Mutating a minibinder against a DUF4376 domain-containing protein

The target was a DUF4376 domain-containing protein, with this sequence: MTVIRRDTAPADERVAAATAADDRAFRDVVNAERTRRLTLGVDVDIPGYGWVALEGREQDQRGILGLRIEAETRVGDADQTPFPFMDREDVAHSLTPAQMVALARLGQAWVQLVFAASWAIKAADPRPADPTDDALWPPNARRPV

The starting design was this minibinder: ESIIEKFFKKLARRFFKDPEQQKKFEKFLERLFEKLSNLKDIEEFKKELKKELLKYVKENGGDQEAAEEFLEEYIDN

A model of the two together, with the target as the first chain:
């Protein structure tokens, strides 16, 4: 691959610096919006159980991964001991190991889509005029009332 | 068509010239996202996504340099 390098006149250097600053500012807005959406979390509907309100902060993602690992061990051992789980709305759940795996899988899938949307927005050409537009992002779904 | 679906198409066109390979790559990405949801936190997801994406592009005759550039430019930023 050959990279074509333009002459670095002062005007060209100022345009390049302004473009780089605009790119950083745009990416910062997208990253902040990603964090905001993860913090709002998501409600997921577990087959055979019902709705659970997940938190989506980075520490919450790590916590649910740990629960998933233990739940998969119990499934493999045919251990039906339920998991207590306190959700984002302070509702206490009692989940079978299979339901705990399902909860964690649904939450992880949503987090992955939020990150993928952030990457897609950063790579879009033309740039979205409003990177915080709900239509660009996976929904922060909430259970039906 | 979601922005993520448009994104997968953009990557496919950037990494592969053949339209059939582009469609296969789009399906590969969909399956990879599903596969990697199983036991990964987001940092492990990023790590495995980078690894599997580069492997696929190399094994299927795609533009390795374009793939490396994308990963550095977007996934870590």
């Amino acid at each position: 691959m050959t990279v074509i390098r333009r002459d670095t006149a002062p005007a060209d250097e100022r345009v390049a610096a302004a473009t780089a600053a605009d790119d950083r500012a745009f990416r910062d807005v997208v990253n902040a919006e990603r964090t905001r959406r993860l913090t709002l979390g998501v409600d997921v509907d577990i087959p055979g159980y019902g709705w659970v309100a997940l938190e989506g902060r980075e520490q919450d993602q790590r916590g649910i991964l740990g629960l998933r690992i233990e739940a998969e061990t119990r499934v493999g051992d045919a251990d039906q001991t339920p998991f207590p789980f306190m959700d984002r709305e302070d509702v206490a759940h009692s989940l079978t190991p299979a339901q705990m795996v399902a909860l964690a899988r649904l939450g992880q899938a949503w987090v992955q889509l939020v990150f993928a949307a952030s990457w897609a927005i950063k790579a879009a050409d033309p740039r979205p005029a409003d990177p915080t537009d709900d239509a660009l992002w996976p929904p922060n779904a909430r259970r039906p009332v | 068509e979601s922005i993520i679906e448009k994104f997968f198409k953009k990557l496919a066109r950037r990494f592969f010239k053949d339209p059939e390979q582009q469609k296969k790559f789009e399906k590969f990405l969909e399956r990879l996202f599903e596969k990697l949801s199983n036991l990964k936190d987001i940092e492990e997801f990023k790590k495995e996504l980078k690894k599997e994406l580069l492997k696929y592009v190399k094994e299927n005759g795609g533009d390795q340099e374009a793939a490396e550039e994308f990963l550095e430019e977007y996934i870590d930023n």

All structures and effects on binding described here came from a structure prediction model, and none was measured in a lab.

The first mutant, L49F in the binder's third helix, sharply decreased predicted affinity. Leucine had packed against the target's W119, and phenylalanine did too, so the contacts did not explain the drop. The larger, stiffer ring may have fitted poorly there. The starting design stayed the best design so far.

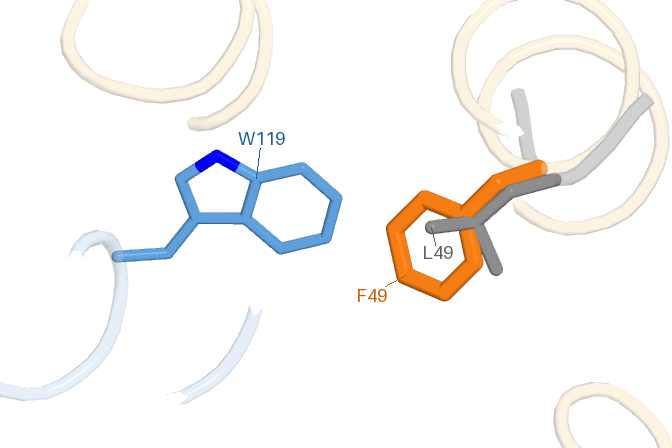
L49F beside target W119, with the old side chain in gray, the new one in orange and target residues in blue. Here and below, any dashes link polar atoms that lie close in one sampled model; only those that persist from model to model count as bonds in the text.

L39K, in the loop between the binder's second and third helices, left computed binding about level and was not kept. Leucine had only grazed the target's L65 and R68, and lysine just grazed R68, while binder S37 lost its backbone hydrogen bond to R68. The leucine side chain apparently contributed little.

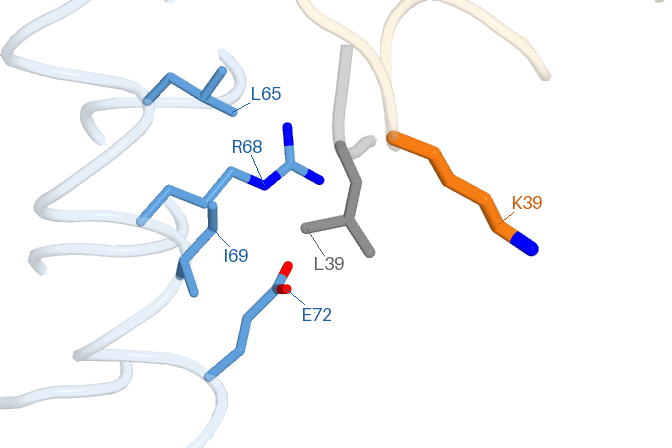
L39K with target L65, R68, I69 and E72.

Together, F7L and K10H in the first helix and F33M in the second were predicted to impair binding severely. F7 had lain across the target's W119, A120 and A123, whereas leucine packed only against A120. Histidine lost the hydrogen bond from K10 to the backbone of target A123, and methionine hardly reached target A116, where F33 had rested. A new salt bridge from binder K40 to target E72 evidently could not compensate. No single mutation could be blamed, and all were dropped.

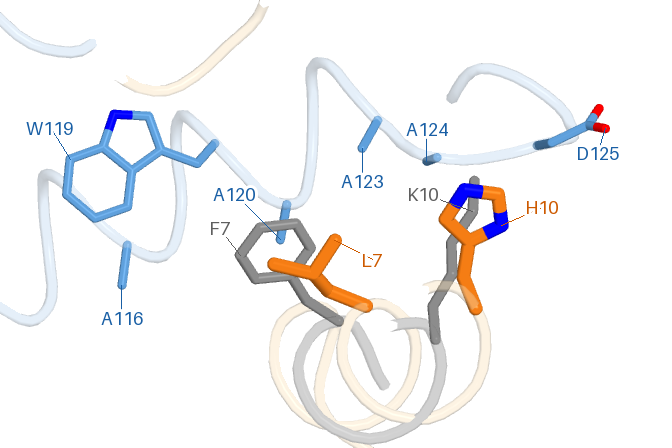
F7L and K10H with target A116, W119, A120 and A123.

With E34F and N77Q, predicted affinity was essentially unchanged, and neither was kept. Position 34, in the second helix, had no consistent target contact either way. At the binder's C-terminus, backbone hydrogen bonds to the target's N31 and K122 gave way to light contact with R27 and N31, suggesting that those bonds mattered little.

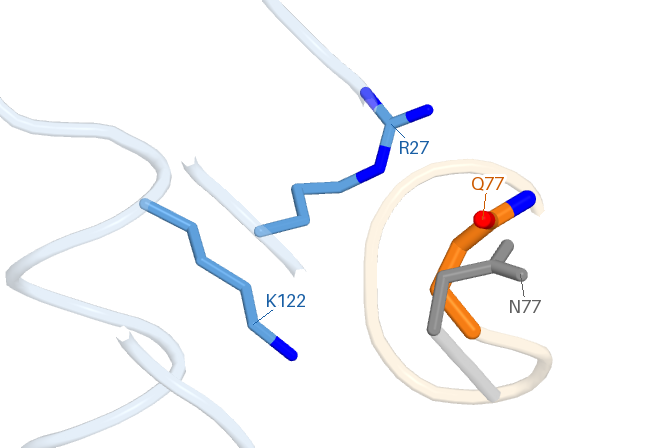
N77Q with target R27 and K122.

Computed binding went far down for L39V with I75Y, and the pair was discarded. Valine gained a backbone hydrogen bond to the target's R68 as binder S37 lost one. In the fourth helix, I75 had packed against target W119, but tyrosine found no lasting contact. That lost hydrophobic packing was a plausible cause, though the two mutations were not separated.

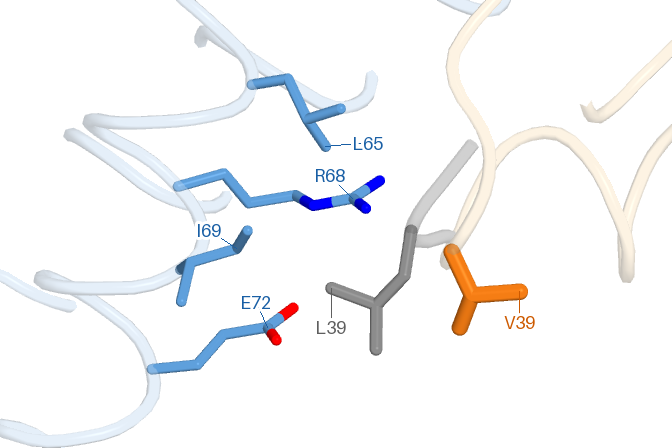
L39V with target L65, R68, I69 and E72.

Combining N38W and D41L in the loop with Y74W in the fourth helix brought a large decrease in predicted affinity. Tryptophan at 38 replaced hydrogen bonds to the target's R68 with packing against R68 and R105. Leucine at 41 touched target L65, as aspartate had. Tryptophan at 74 left the tyrosine's place on target K122 and A123 for W119. The added bulk may have suited this surface poorly, and none of it was retained.

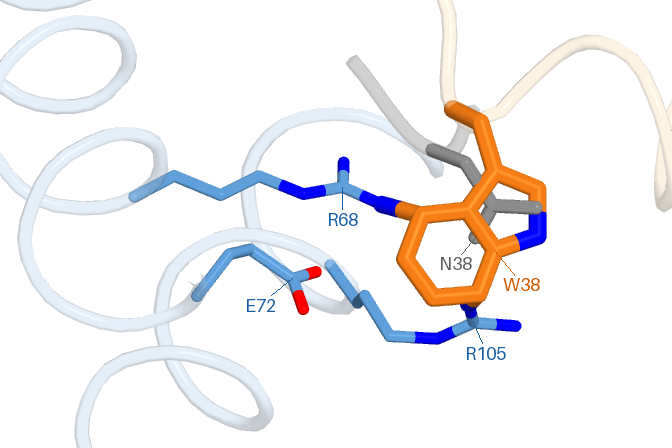
N38W with target R68, E72 and R105.

F7V with Y74H was predicted to impair binding heavily and was set aside. The model could not place this mutant reliably, so its contacts were unknown. F7 and Y74 had between them covered the target's W119, A120, K122 and A123, and shrinking both may have removed too much packing.

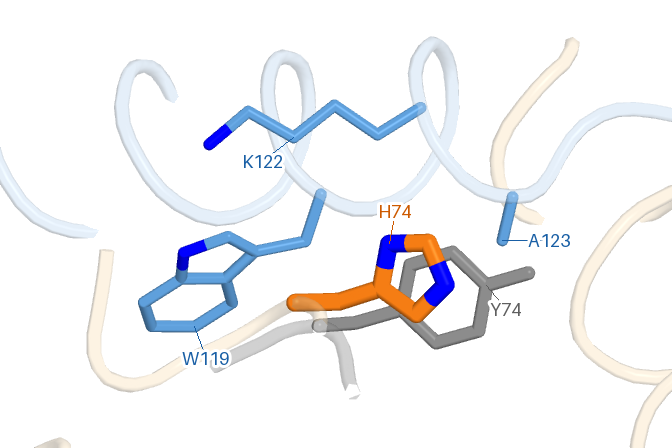
Y74H with target W119, K122 and A123.

For F7I with E65L, computed binding went down steeply, so neither was carried forward. Binder position 65, in the fourth helix, made no regular target contact in either form. Isoleucine at 7 sat on the target's A116 and A117 instead of W119, A120 and A123. Binder L11 moved onto A120 and R14 onto A123, while I3 lost A120 and I121. The first helix seemed to have slid along the target, perhaps for want of the ring at 7.

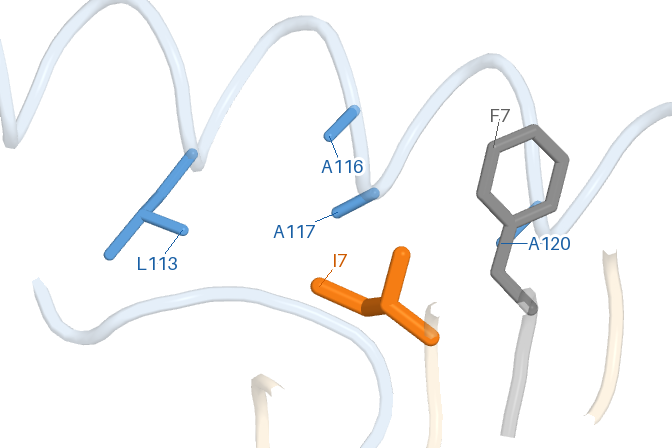
F7I with target L113, A116, A117 and A120, the old binder overlaid on the new pose.

L39A on its own increased predicted affinity and became the best design so far. Where leucine had merely brushed the target's L65 and R68, alanine made a backbone hydrogen bond to R68, although binder L36 lost its own to target Q112. A small side chain may have let the loop settle more comfortably. Valine had made the same bond, but I75Y had obscured its effect.

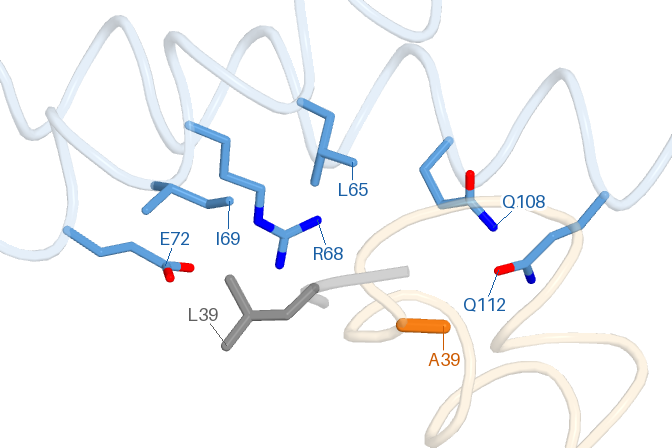
L39A with target L65, R68, Q108 and Q112.

Adding N38G and K40Y sent computed binding up substantially, and both joined L39A in the best design so far. Glycine gave up the asparagine's hydrogen bond to the target's R105, kept the backbone bond to R68 and added one to Q112. Binder L36 regained its bond to Q112 too. K40 had packed against target L65, while tyrosine only skimmed R68, Q108 and Q112. Glycine can adopt backbone angles that other residues disfavor, which might have helped the loop fit, but either mutation could have produced the gain.

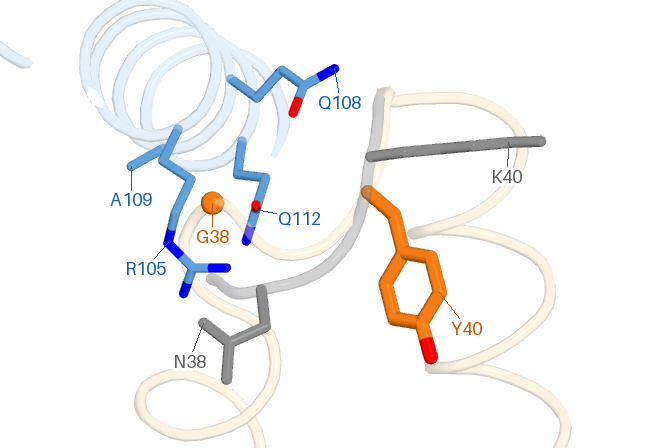
N38G and K40Y with target R105, Q108, A109 and Q112, the old binder overlaid on the new pose.

L36I and S37A, where the second helix ran into the loop, decreased predicted affinity and were not kept. Isoleucine lost the backbone hydrogen bond to the target's Q112. Alanine, much like serine, made only faint contact with target A109 and Q112. Isoleucine branches close to the backbone and may have disturbed the end of the helix, though it was not tried alone.

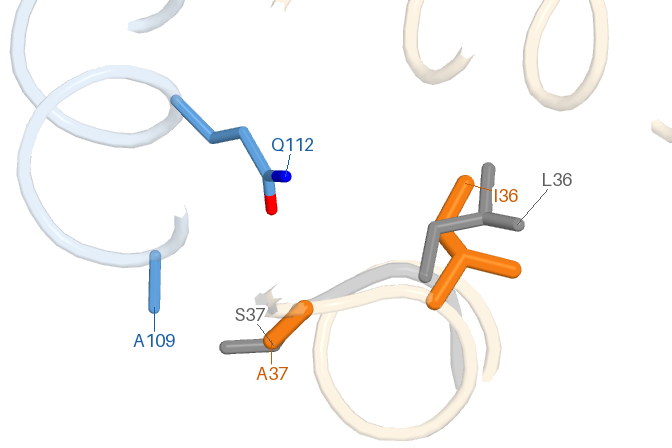
S37A and L36I with target A109 and Q112.

F7W made no real difference to computed binding, so phenylalanine stayed. Tryptophan still packed against the target's W119 and A120 but no longer against A123, and binder I3 picked up target A117. Unlike leucine and isoleucine, this large ring kept the W119 contact, which may be why it was tolerated.

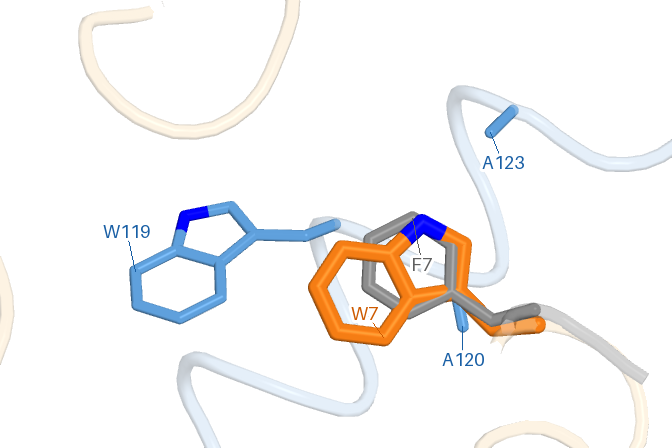
F7W with target W119, A120 and A123.

Predicted affinity held steady with I75M, which was not adopted. Methionine packed against the target's W119 just as isoleucine had. A flexible hydrophobic chain could apparently do this job, whereas the earlier tyrosine had lost the contact.

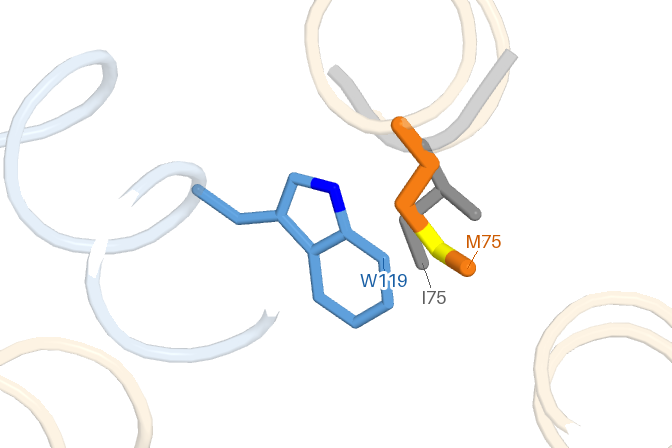
I75M with target W119.

The mutant carrying A39Y, F45G and E73D was predicted to impair binding drastically and was dropped. Its placement was too uncertain to read contacts from. Beforehand, A39 had lightly touched the target's R68, R105 and Q112, F45 had packed against Q112 and W119, and E73 had formed a salt bridge and a backbone hydrogen bond with R27. Glycine removed a whole ring and tends to destabilize helices, so F45G was a natural suspect, but a crowded loop or a shorter acid could also have contributed.

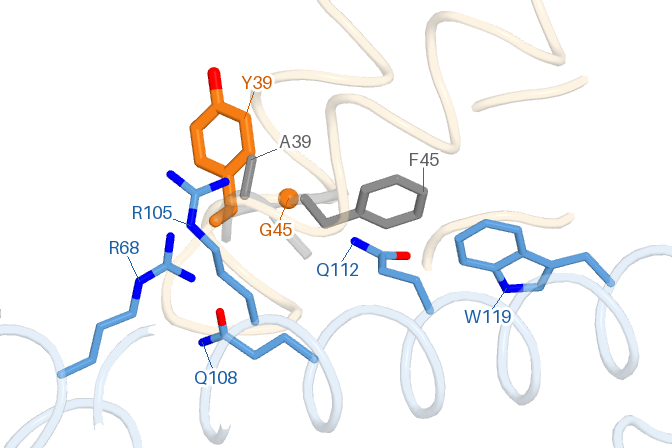
A39Y and F45G with target R68, R105, Q108, Q112 and W119.

F7Y, K10Y and K46I together drove computed binding far down, and none was kept. Tyrosine at 7 retained the phenylalanine's contacts with the target's W119, A120 and A123. Tyrosine at 10 packed against A123 but lost the hydrogen bond to its backbone. In the third helix, isoleucine at 46 kept target W119 and lost F115. These modest changes did not clearly account for so large a drop.

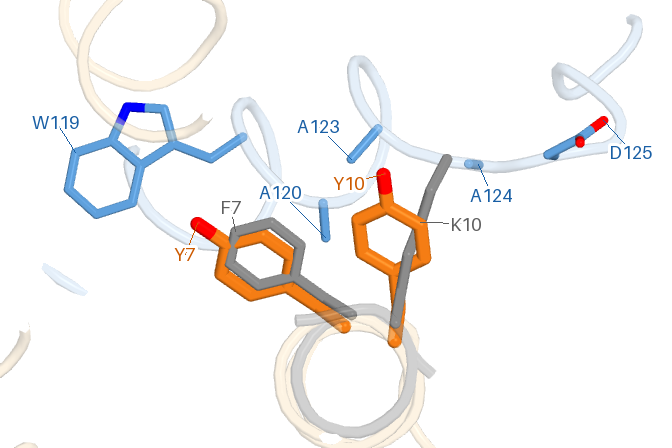
F7Y and K10Y with target W119, A120, A123, A124 and D125.

K10Y alone left predicted affinity roughly where it was, and lysine was retained. Tyrosine again packed against the target's A123 without the hydrogen bond, while binder I4 lost target A117 and F33 lost A116. The bond therefore seemed dispensable, and the previous drop probably involved F7Y, K46I or an interaction among the mutations.

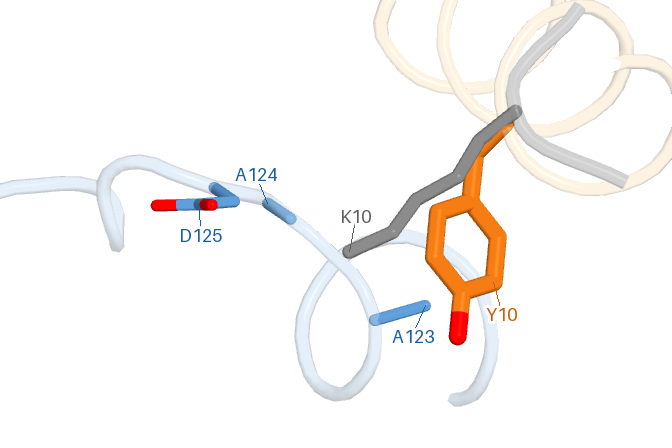
K10Y with target A123, A124 and D125.

K6Q, S37L and D41S were together predicted to improve binding, and all entered the best design so far. Position 6, in the first helix, had no stable target contact before or after. Serine at 37 had scarcely reached the target, whereas leucine packed against its A109, Q112 and L113. Serine at 41 left target L65, and binder Y40 now packed there. A backbone hydrogen bond to target Q112 appeared at binder A39 and disappeared at L36, and K46 lost target F115. Leucine covering a largely hydrophobic patch was an appealing explanation, though it was not isolated.

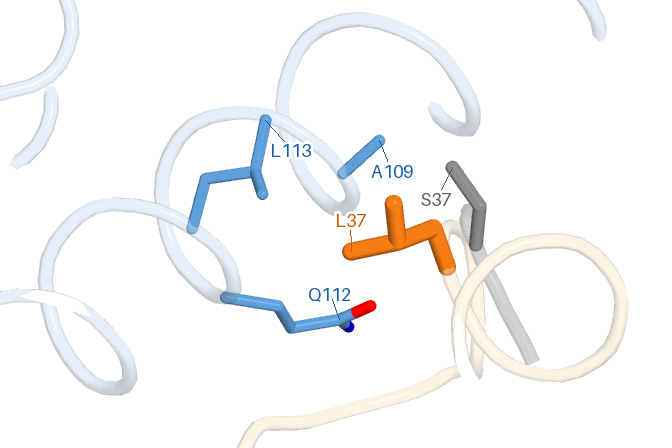
S37L with target A109, Q112 and L113.

With N77L, computed binding was about the same, and asparagine stayed. The backbone hydrogen bond to the target's K122 survived, as it needed no particular side chain. Binder E73 and Y74 lost their contacts with target R27, including the salt bridge, which suggested that these were not critical.

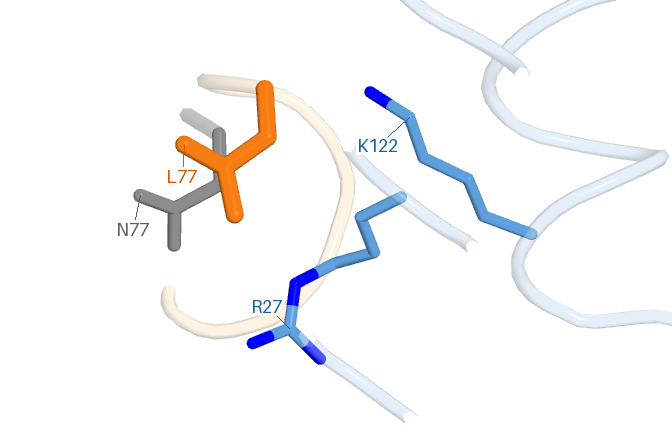
N77L with target R27 and K122.

The best design overall carried K6Q, S37L, N38G, L39A, K40Y and D41S. Its predicted affinity was far above that of the starting design, and its interface was modelled with confidence. Its sequence was: ESIIEQFFKKLARRFFKDPEQQKKFEKFLERLFEKLLGAYSIEEFKKELKKELLKYVKENGGDQEAAEEFLEEYIDN

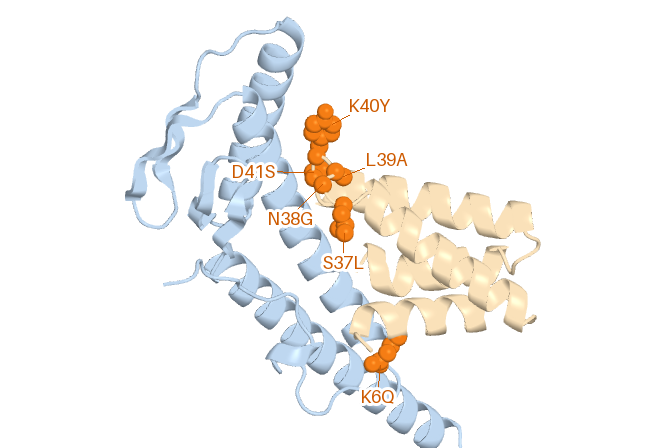
The final complex, with the target in pale blue, the binder in pale orange and side chains that differ from the start as orange spheres.

Overall, the predictions favored hydrophobic packing along the target helix that runs from A109 to A123. Target W119 was the hub, contacted by binder F7, I42, F45, K46, L49 and I75, while binder I3, I4 and F33 covered the nearby alanines. The model preferred phenylalanine or tryptophan at binder position 7, leucine over phenylalanine at 49, and isoleucine or methionine at 75. F45 and Y74 looked worth keeping, although they were only changed alongside other residues.

The predicted gains centered on the binder's loop. The favored combination, following L36, had leucine at 37 against target A109 and L113, small residues at 38 and 39 with backbone hydrogen bonds to target R68 and Q112, serine at 41, and tyrosine at 40. That tyrosine packed against target L65, R68 and E72 and hydrogen-bonded to E72.

Binder positions 10 and 77 tolerated substitution without benefit. The predictions argued against phenylalanine at 49 and, less directly because other mutations came with them, against smaller side chains or tyrosine at 7, bulky rings at 38, 39 or 75, glycine at 45, and isoleucine at 36 or 46.